Swapping side chains in a minibinder for a Thermoplasma DUF309 protein

The target is a DUF309 domain-containing protein from Thermoplasma, possibly a single domain of it.

Target sequence: MKVRCILFCDGGDLPGIQNAIIRRHSDSLELSFFIDDRKISEILNENCSYAIVLCQDCKKDFHADPDAAFRNARYLVSRERFWEAHEALEDAWRSAYGSRKDRIQALIWIVAAQVHWQMGQADTAVRMHQKAMDVISSDLEFHYPLTANEFDHLISRV

Starting minibinder: MKVKLEDLFLANAILVLKRKDGKIVWLYVDRDTGRIYLINYEDSEEAEEITPEEAEEVIEEFR

The predicted pose of the binder on its target:
């Protein structure tokens, strides 16, 4: 069965994974790709010993309430797992209305800007971050990585 | 990179860990019950329910 896999590597030689998306962390790499679940053992090694599997056929239509969504996103930000933090914030976004929904969308853009930076798309990252800052009226300058404490401050403006 | 128990409680995630002895272990949470399950692929494909403390021990072995 094909599943989305997110593989975490501490550096060293990367497994030869065709069409993997690479997201750079401060001290490590995150590889995202689709794979047959029976082949996951072949890509794990001592430098890439941990993976997260996202299965579309698994029982998974769980959506966190808004407060849990923010807590989950904060944890993921603290781990430089910004793509997953983006996904977690959508749970809060779905239940919001009006200007609060716009400000949550801005949080999503802030985290997405970190993902763009991780993928080498620096100009896009800076522009997206600035657009989000305008919406939530913050003067935080773009930098990588966004910290969990800075993220808490941005949440307080939502 | 450290795996933490909190990773089990993020939505839609199954942890796949390569133990120091080379065995592959799968950890996940049943979202309906909150129960934690472990599969050791080499011994059985049956899920074994484990406690949070047991899950923490499994995670510590992969650090």
């Amino acid at each position: 069965m094909k599943v989305r896999c997110i593989l975490f590597c501490d550096g060293g030689d990367l497994p030869g994974i065709q069409n993997a998306i690479i997201r750079r962390h401060s001290d490590s790499l995150e590889l995202s790709f689709f794979i047959d679940d029976r082949k996951i053992s072949e890509i794990l090694n001592e430098n890439c010993s941990y993976a997260i599997v996202l299965c579309q056929d698994c029982k998974k239509d769980f959506h966190a309430d808004p407060d849990a969504a923010f807590r989950n996103a904060r944890y993921l930000v603290s781990r430089e797992r910004f793509w997953e933090a983006h996904e977690a914030l959508e749970d809060a976004w779905r239940s919001a209305y009006g200007s609060r929904k716009d400000r949550i969308q801005a949080l999503i853009w802030i985290v997405a800007a970190q993902v763009h930076w991780q993928m080498g798309q620096a100009d896009t990252a800076v522009r997206m971050h600035q657009k989000a800052m305008d919406v939530i009226s913050s003067d935080l300058e773009f930098h990588y990585p966004l910290t969990a404490n800075e993220f808490d401050h941005l949440i307080s403006r939502v | 990179m450290k795996v933490k128990l909190e990773d089990l409680f993020l939505a839609n995630a199954i942890l796949v860990l390569k133990r120091k002895d080379g065995k592959i272990v799968w950890l996940y949470v049943d979202r309906d019950t909150g129960r934690i399950y472990l599969i050791n692929y080499e011994d059985s494909e049956e899920a074994e329910e484990i406690t949070p403390e047991e899950a923490e021990e499994v995670i510590e072995e992969f650090r």

All structures and binding outcomes here are computed estimates, and none has been measured.

Should L8I be avoided? Prediction: yes, binding drops. Binder L8, in the first helix, has no lasting contact with the target, yet the variant cannot be placed with confidence. Isoleucine branches close to the backbone and suits helices less well than leucine, so the cost may lie in the binder's own fold. The starting design remains the current lead.

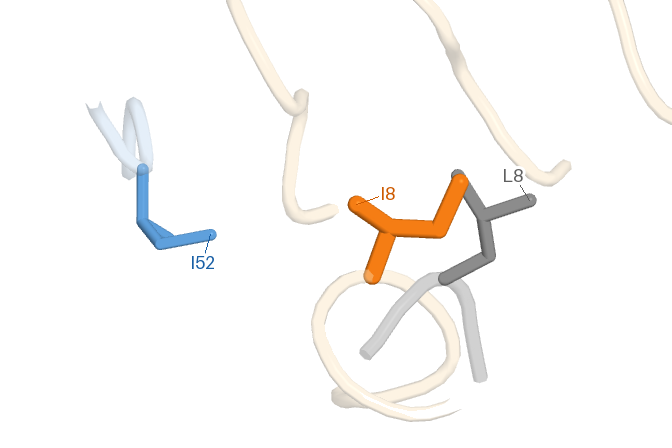
L8I near target I52, with the old side chain in gray, the new one in orange and target residues in blue. The close-ups each come from a single predicted structure, whose polar contacts are dashed; the description keeps to bonds found in a majority of the models.

Is the L15W variant likely to gain or lose affinity? Prediction: likely to lose it. Binder L15, in the first strand, rests against target Y50 and I52. With tryptophan there, no reliable complex emerges, perhaps because the double ring is too bulky for a spot that leucine already fills.

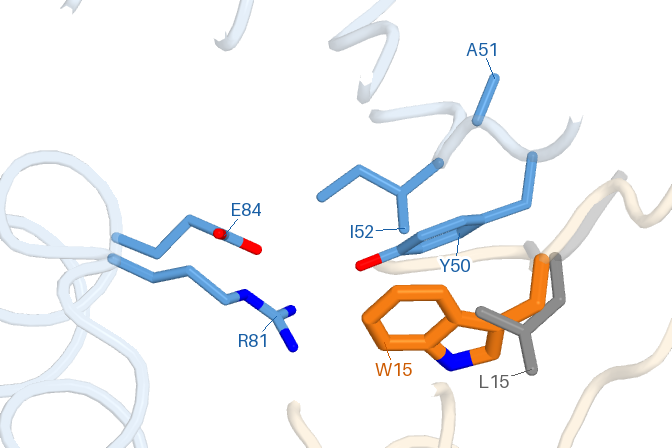
L15W with target Y50, A51, I52, R81 and E84.

Is I14L something I'd regret ordering? Prediction: probably, as binding gets worse. Binder I14 pairs its backbone with target V53, joining the binder's first strand to a target strand. Leucine could make the same backbone bond, but the variant's pose is uncertain. Isoleucine's stronger preference for strands may be what matters.

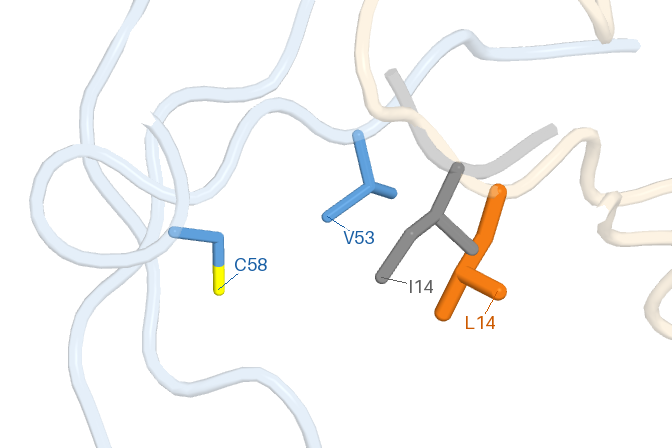
I14L with target V53 and C58.

Does N12D+D32S raise, lower or preserve binding? Prediction: it preserves it. Binder N12, in a loop, only grazes target V53, L54, C55 and K60, whereas D12 forms a salt bridge with target K59. Binder position 32 has no regular contact either way. Exposed salt bridges often add little because water competes for both charges. Neither swap is kept.

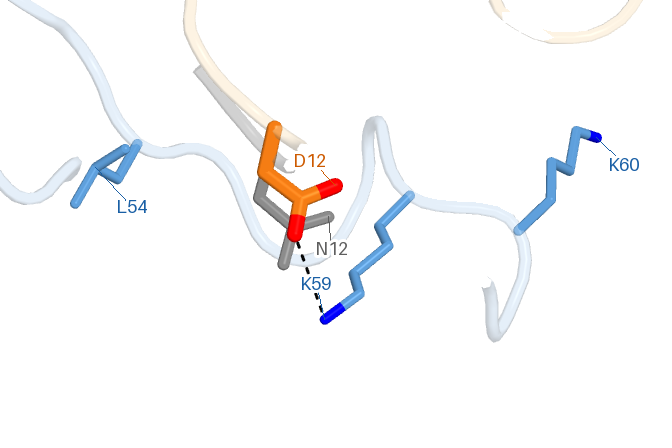
N12D with target L54, K59 and K60.

True or false: L10G strengthens binding. Prediction: false; binding gets weaker. Binder L10 reaches from the first helix to N72, Y75 and L76 on a target helix. Glycine removes that hydrophobic side chain and makes the backbone more flexible, either of which could explain why the variant has no convincing pose.

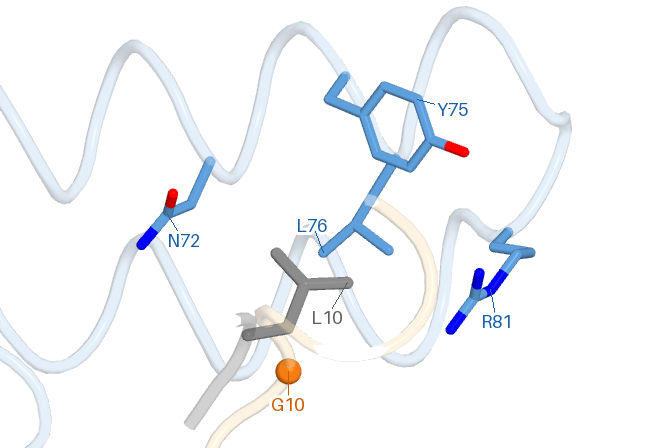
L10G with target N72, Y75, L76 and R81.

Should I stay away from D7F+K18I? Prediction: yes, binding drops sharply. Binder D7 hydrogen-bonds to target Y75 and forms a salt bridge with target R81. Binder K18 lies against target L44 and S49 and hydrogen-bonds to the backbone of both. The variant cannot be placed reliably. Both swaps strip away a charged group that makes polar bonds, and their shares of the loss cannot be separated.

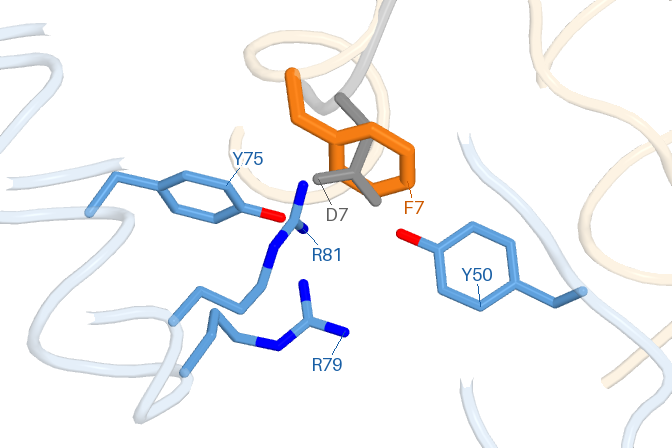
D7F, with the variant laid onto the earlier design's pose, beside target Y50, Y75, R79 and R81.

Assess whether N12M+V16I is likely to gain or lose affinity. Prediction: likely to lose affinity. Binder N12 makes only glancing contact, but binder V16 pairs its backbone with target A51 and nestles against target I40 and V53. The model finds no dependable arrangement for the variant. Isoleucine may crowd that patch, or methionine may suit the loop poorly.

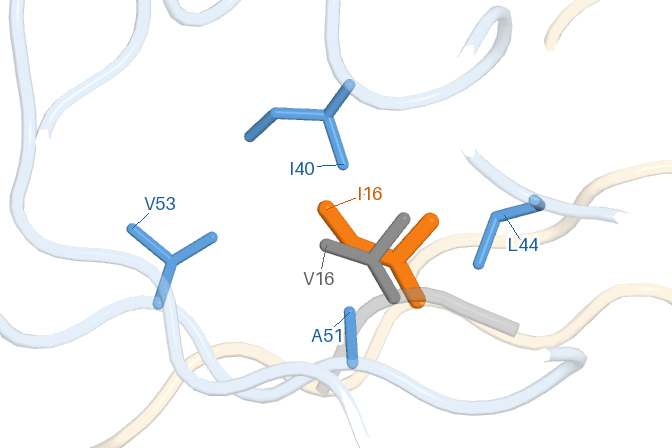
V16I with target I40, L44, A51 and V53.

Would I regret ordering L27I+S44L? Prediction: very probably, as binding gets much worse. Neither binder L27, in the second strand, nor binder S44, in a loop, keeps in touch with the target, yet the variant's placement becomes uncertain. The contacts do not explain this, though a disturbed binder fold might.

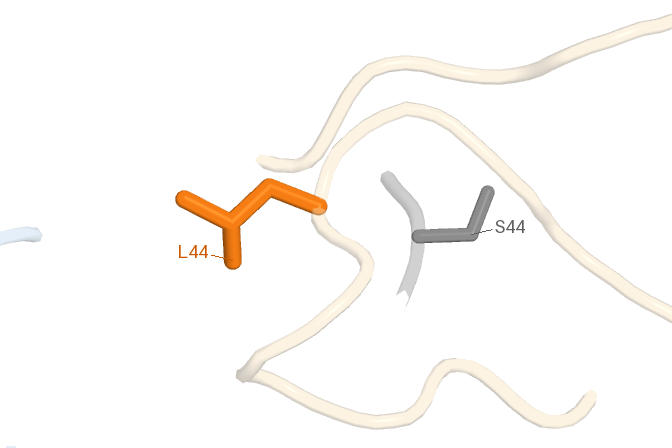
S44L, with the variant laid onto the earlier design's pose and no target residue close enough to draw.

Indicate whether K2L+E6V raises, lowers or preserves binding. Prediction: it lowers it. Binder K2 makes a backbone hydrogen bond with target R79, and binder E6 leans on target Y75. The variant has no trustworthy pose. Two charged residues turn hydrophobic near a polar part of the target, and valine is a poor helix former, so either swap could be responsible.

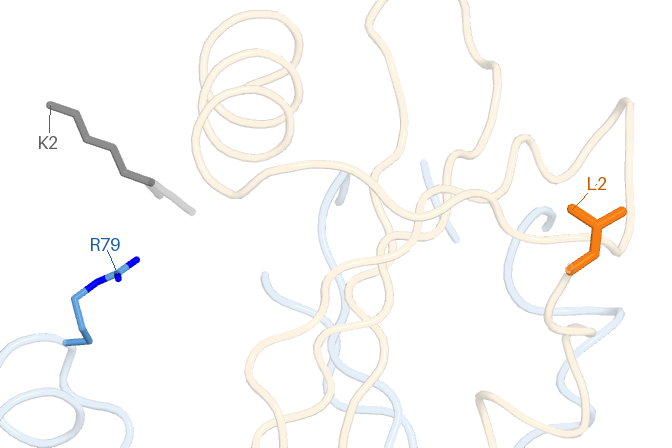
K2L, with the variant laid onto the earlier design's pose, beside target R79.

True or false: F9Q+L10G strengthens binding. Prediction: false; binding gets far weaker. Binder L10 again gives up the side chain that meets target N72, Y75 and L76, and no clear complex is found. The loss exceeds that of L10G alone, so F9Q seems to add harm. Binder F9 has no consistent target contact, but its ring may support the binder's core.

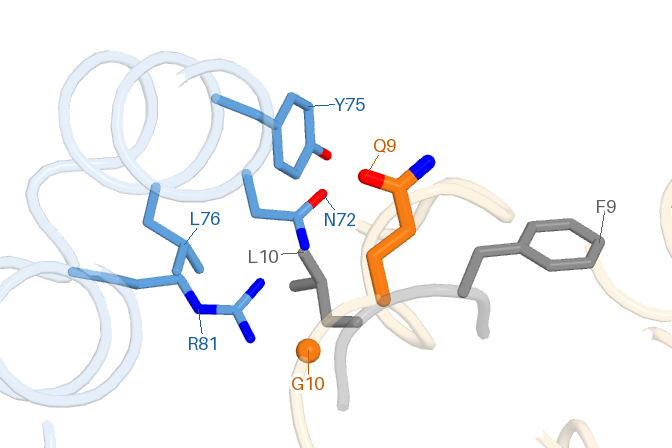
F9Q+L10G with target N72, Y75, L76 and R81.

Should K4H be avoided? Prediction: no, it boosts binding. Binder K4, just before the first helix, lies against target Y75 and R79. Histidine keeps both contacts and adds a hydrogen bond to R79. A mostly neutral ring that can accept a hydrogen bond plausibly suits an arginine neighbor better than a positive lysine does. This variant becomes the current lead.

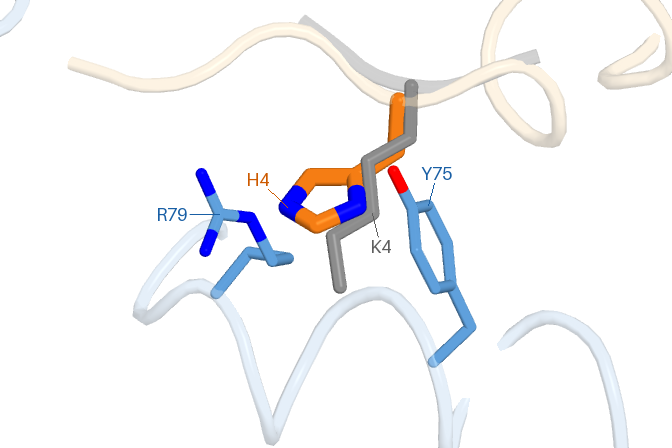
K4H with target Y75 and R79.

Is D7L+R31Y likely to gain or lose affinity? Prediction: likely to lose a great deal. In the current lead, binder D7 hydrogen-bonds to target Y50 and Y75 and pairs its charge with target R81, while binder R31 hydrogen-bonds to the backbone of target C58. The variant's pose is unresolved. Both variants that make position 7 hydrophobic fare very badly, which points to the aspartate, although each carries a second swap.

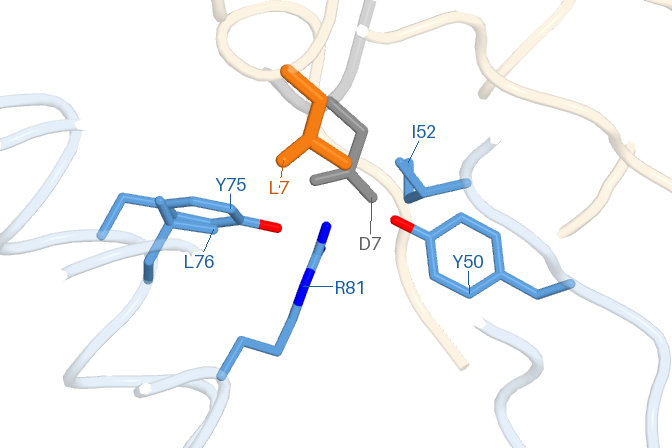
D7L with target Y50, I52, Y75, L76 and R81.

Is E42I something I'd regret ordering? Prediction: not really; binding is about unchanged. Binder position 42 sits in a loop and does not engage the target as either residue. Elsewhere, binder A11 picks up a contact with target F62, to no clear benefit. The current lead stays.

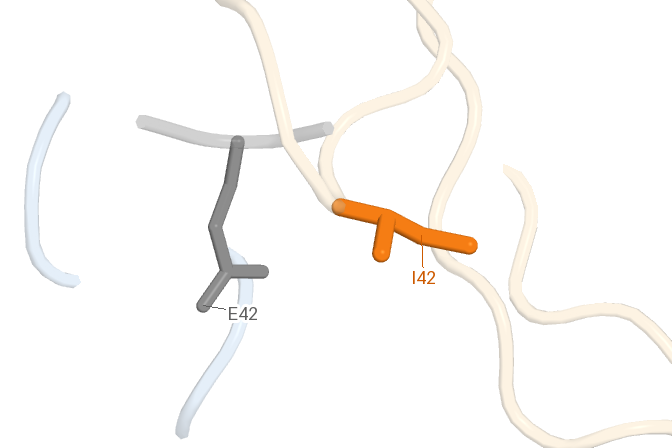
E42I, with the old binder laid onto the new pose and no target residue close enough to draw.

Does V3P+L17F raise, lower or preserve binding? Prediction: it raises it. Binder positions 3, in the opening loop, and 17, in the first strand, both touch target Y50 before and after. Proline may stiffen the loop, and phenylalanine offers the tyrosine an aromatic partner, but neither swap is tested alone. Binder M1 also gains contact with target R79 and R81, while binder K18 loses touch with target N45. Both swaps join K4H in the current lead.

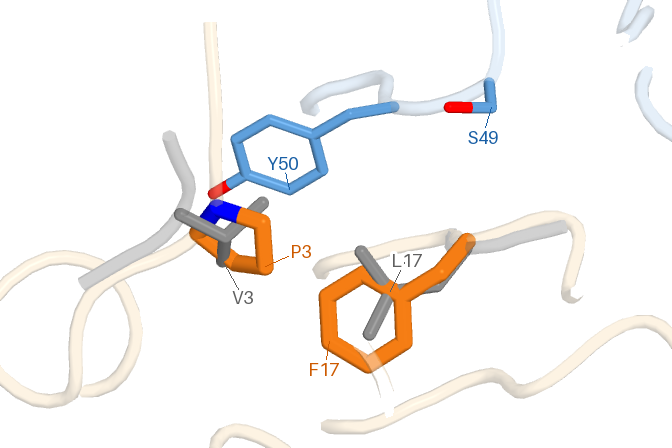
V3P+L17F with target S49 and Y50.

True or false: L8I+D32S strengthens binding. Prediction: false; binding gets weaker. Neither binder position holds a target contact, old or new, but the interface shifts. Binder D7 gains contact with target I52 and loses its hydrogen bond to target Y50, and binder K18 no longer rests on target L44 and S49. L8I is the likelier cause, since it hurt alone and D32S was part of a neutral pair. The current lead stays.

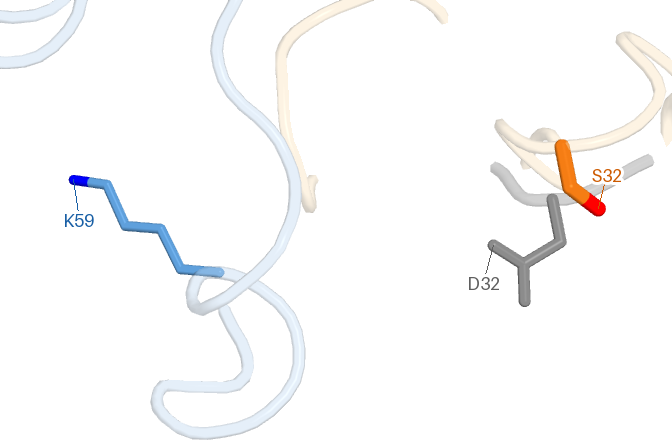
D32S with target K59.

Should K2R be avoided? Prediction: not necessarily; it's neutral. Binder R2 keeps the backbone hydrogen bond that lysine makes with target R79 and adds a salt bridge to target D10. That bridge brings no clear gain, possibly because holding a long, flexible side chain still offsets the attraction. The swap is not kept.

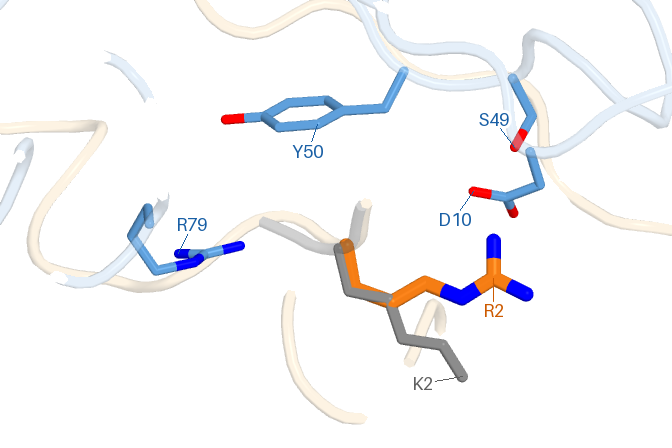
K2R with target D10, S49, Y50 and R79.

Assess whether R31K+F62Y is likely to gain or lose affinity. Prediction: likely neither; affinity probably holds. Binder R31 now just brushes target K59 and F62, and lysine brushes only K59. Near the binder's far end, its own F62 touches target S49, and tyrosine adds a hydrogen bond to S49 and contact with target Y50. The new hydroxyl may simply trade a bond to water for one to the target. The current lead stays.

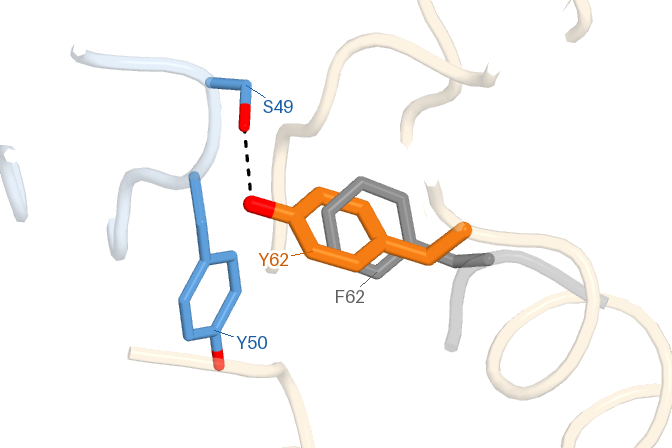
Binder F62Y with target S49 and Y50.

Would I regret ordering K18R+I24E? Prediction: no, it improves binding. Binder R18 keeps lysine's contact with target L44 and its backbone bond to target S49, though it no longer lies against S49. Binder position 24, in the second strand, touches L44 as either residue. Binder V16 gains contact with target L44, and binder W26 with target S41. Arginine and glutamate on neighboring strands might steady each other and seat this edge better, but neither can be credited alone. Both swaps are kept.

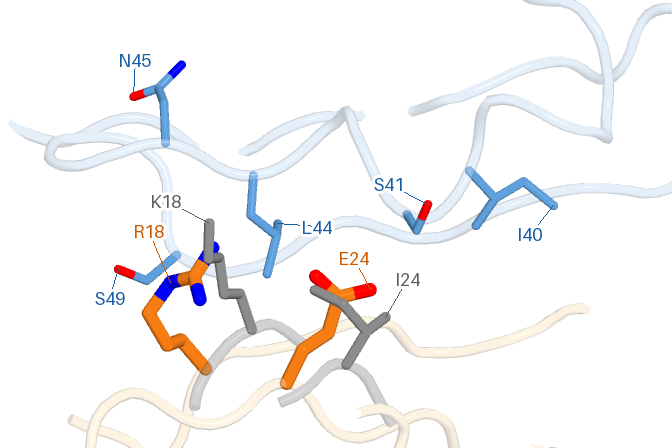
K18R+I24E with target I40, S41, L44, N45 and S49.

The best design overall carries V3P+K4H+L17F+K18R+I24E. It is predicted to bind far better than the starting design, with a confidently modelled interface.

Final minibinder: MKPHLEDLFLANAILVFRRKDGKEVWLYVDRDTGRIYLINYEDSEEAEEITPEEAEEVIEEFR

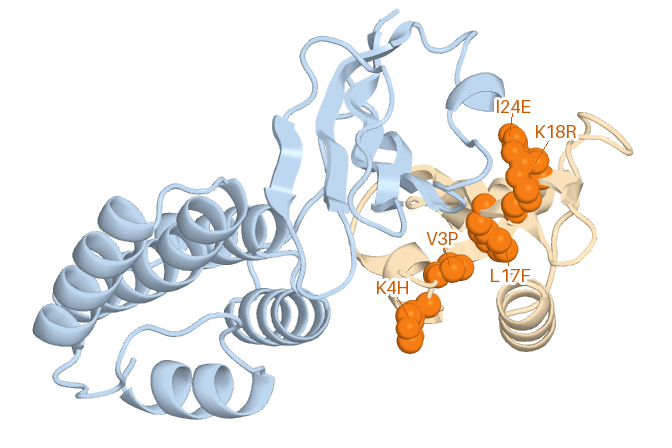
The final complex, with the target in pale blue, the binder in pale orange and the side chains that differ from the start as orange spheres.

What does this target want from a binder? The predictions favor a strand that pairs through binder positions 14, 16 and 18 with the backbone of target V53, A51 and S49. Along it they favor isoleucine at 14, leucine at 15 against target Y50 and I52, and valine at 16. Target Y50 is a hub, also met by binder P3 and F17, which arrived together. Near target I40, S41 and L44, the best design keeps W26 and pairs R18 with E24.

Against the target helix, the predictions favor leucine at binder position 10 for target N72, Y75 and L76, and histidine at 4 beside target R79, although its hydrogen bond is absent from the final model. Aspartate at 7 appears to tie the two regions together through target Y50, Y75 and R81.

The predictions argue against tryptophan at 15, leucine at 14, glycine at 10 and, on evidence from paired swaps, hydrophobic residues at 7. Extra polar bonds from binder positions 2, 12 and 62 come with no clear computed gain. Residues without target contacts also deserve care, since variants at binder positions 8 and 9, and at 27 and 44 together, lose predicted affinity.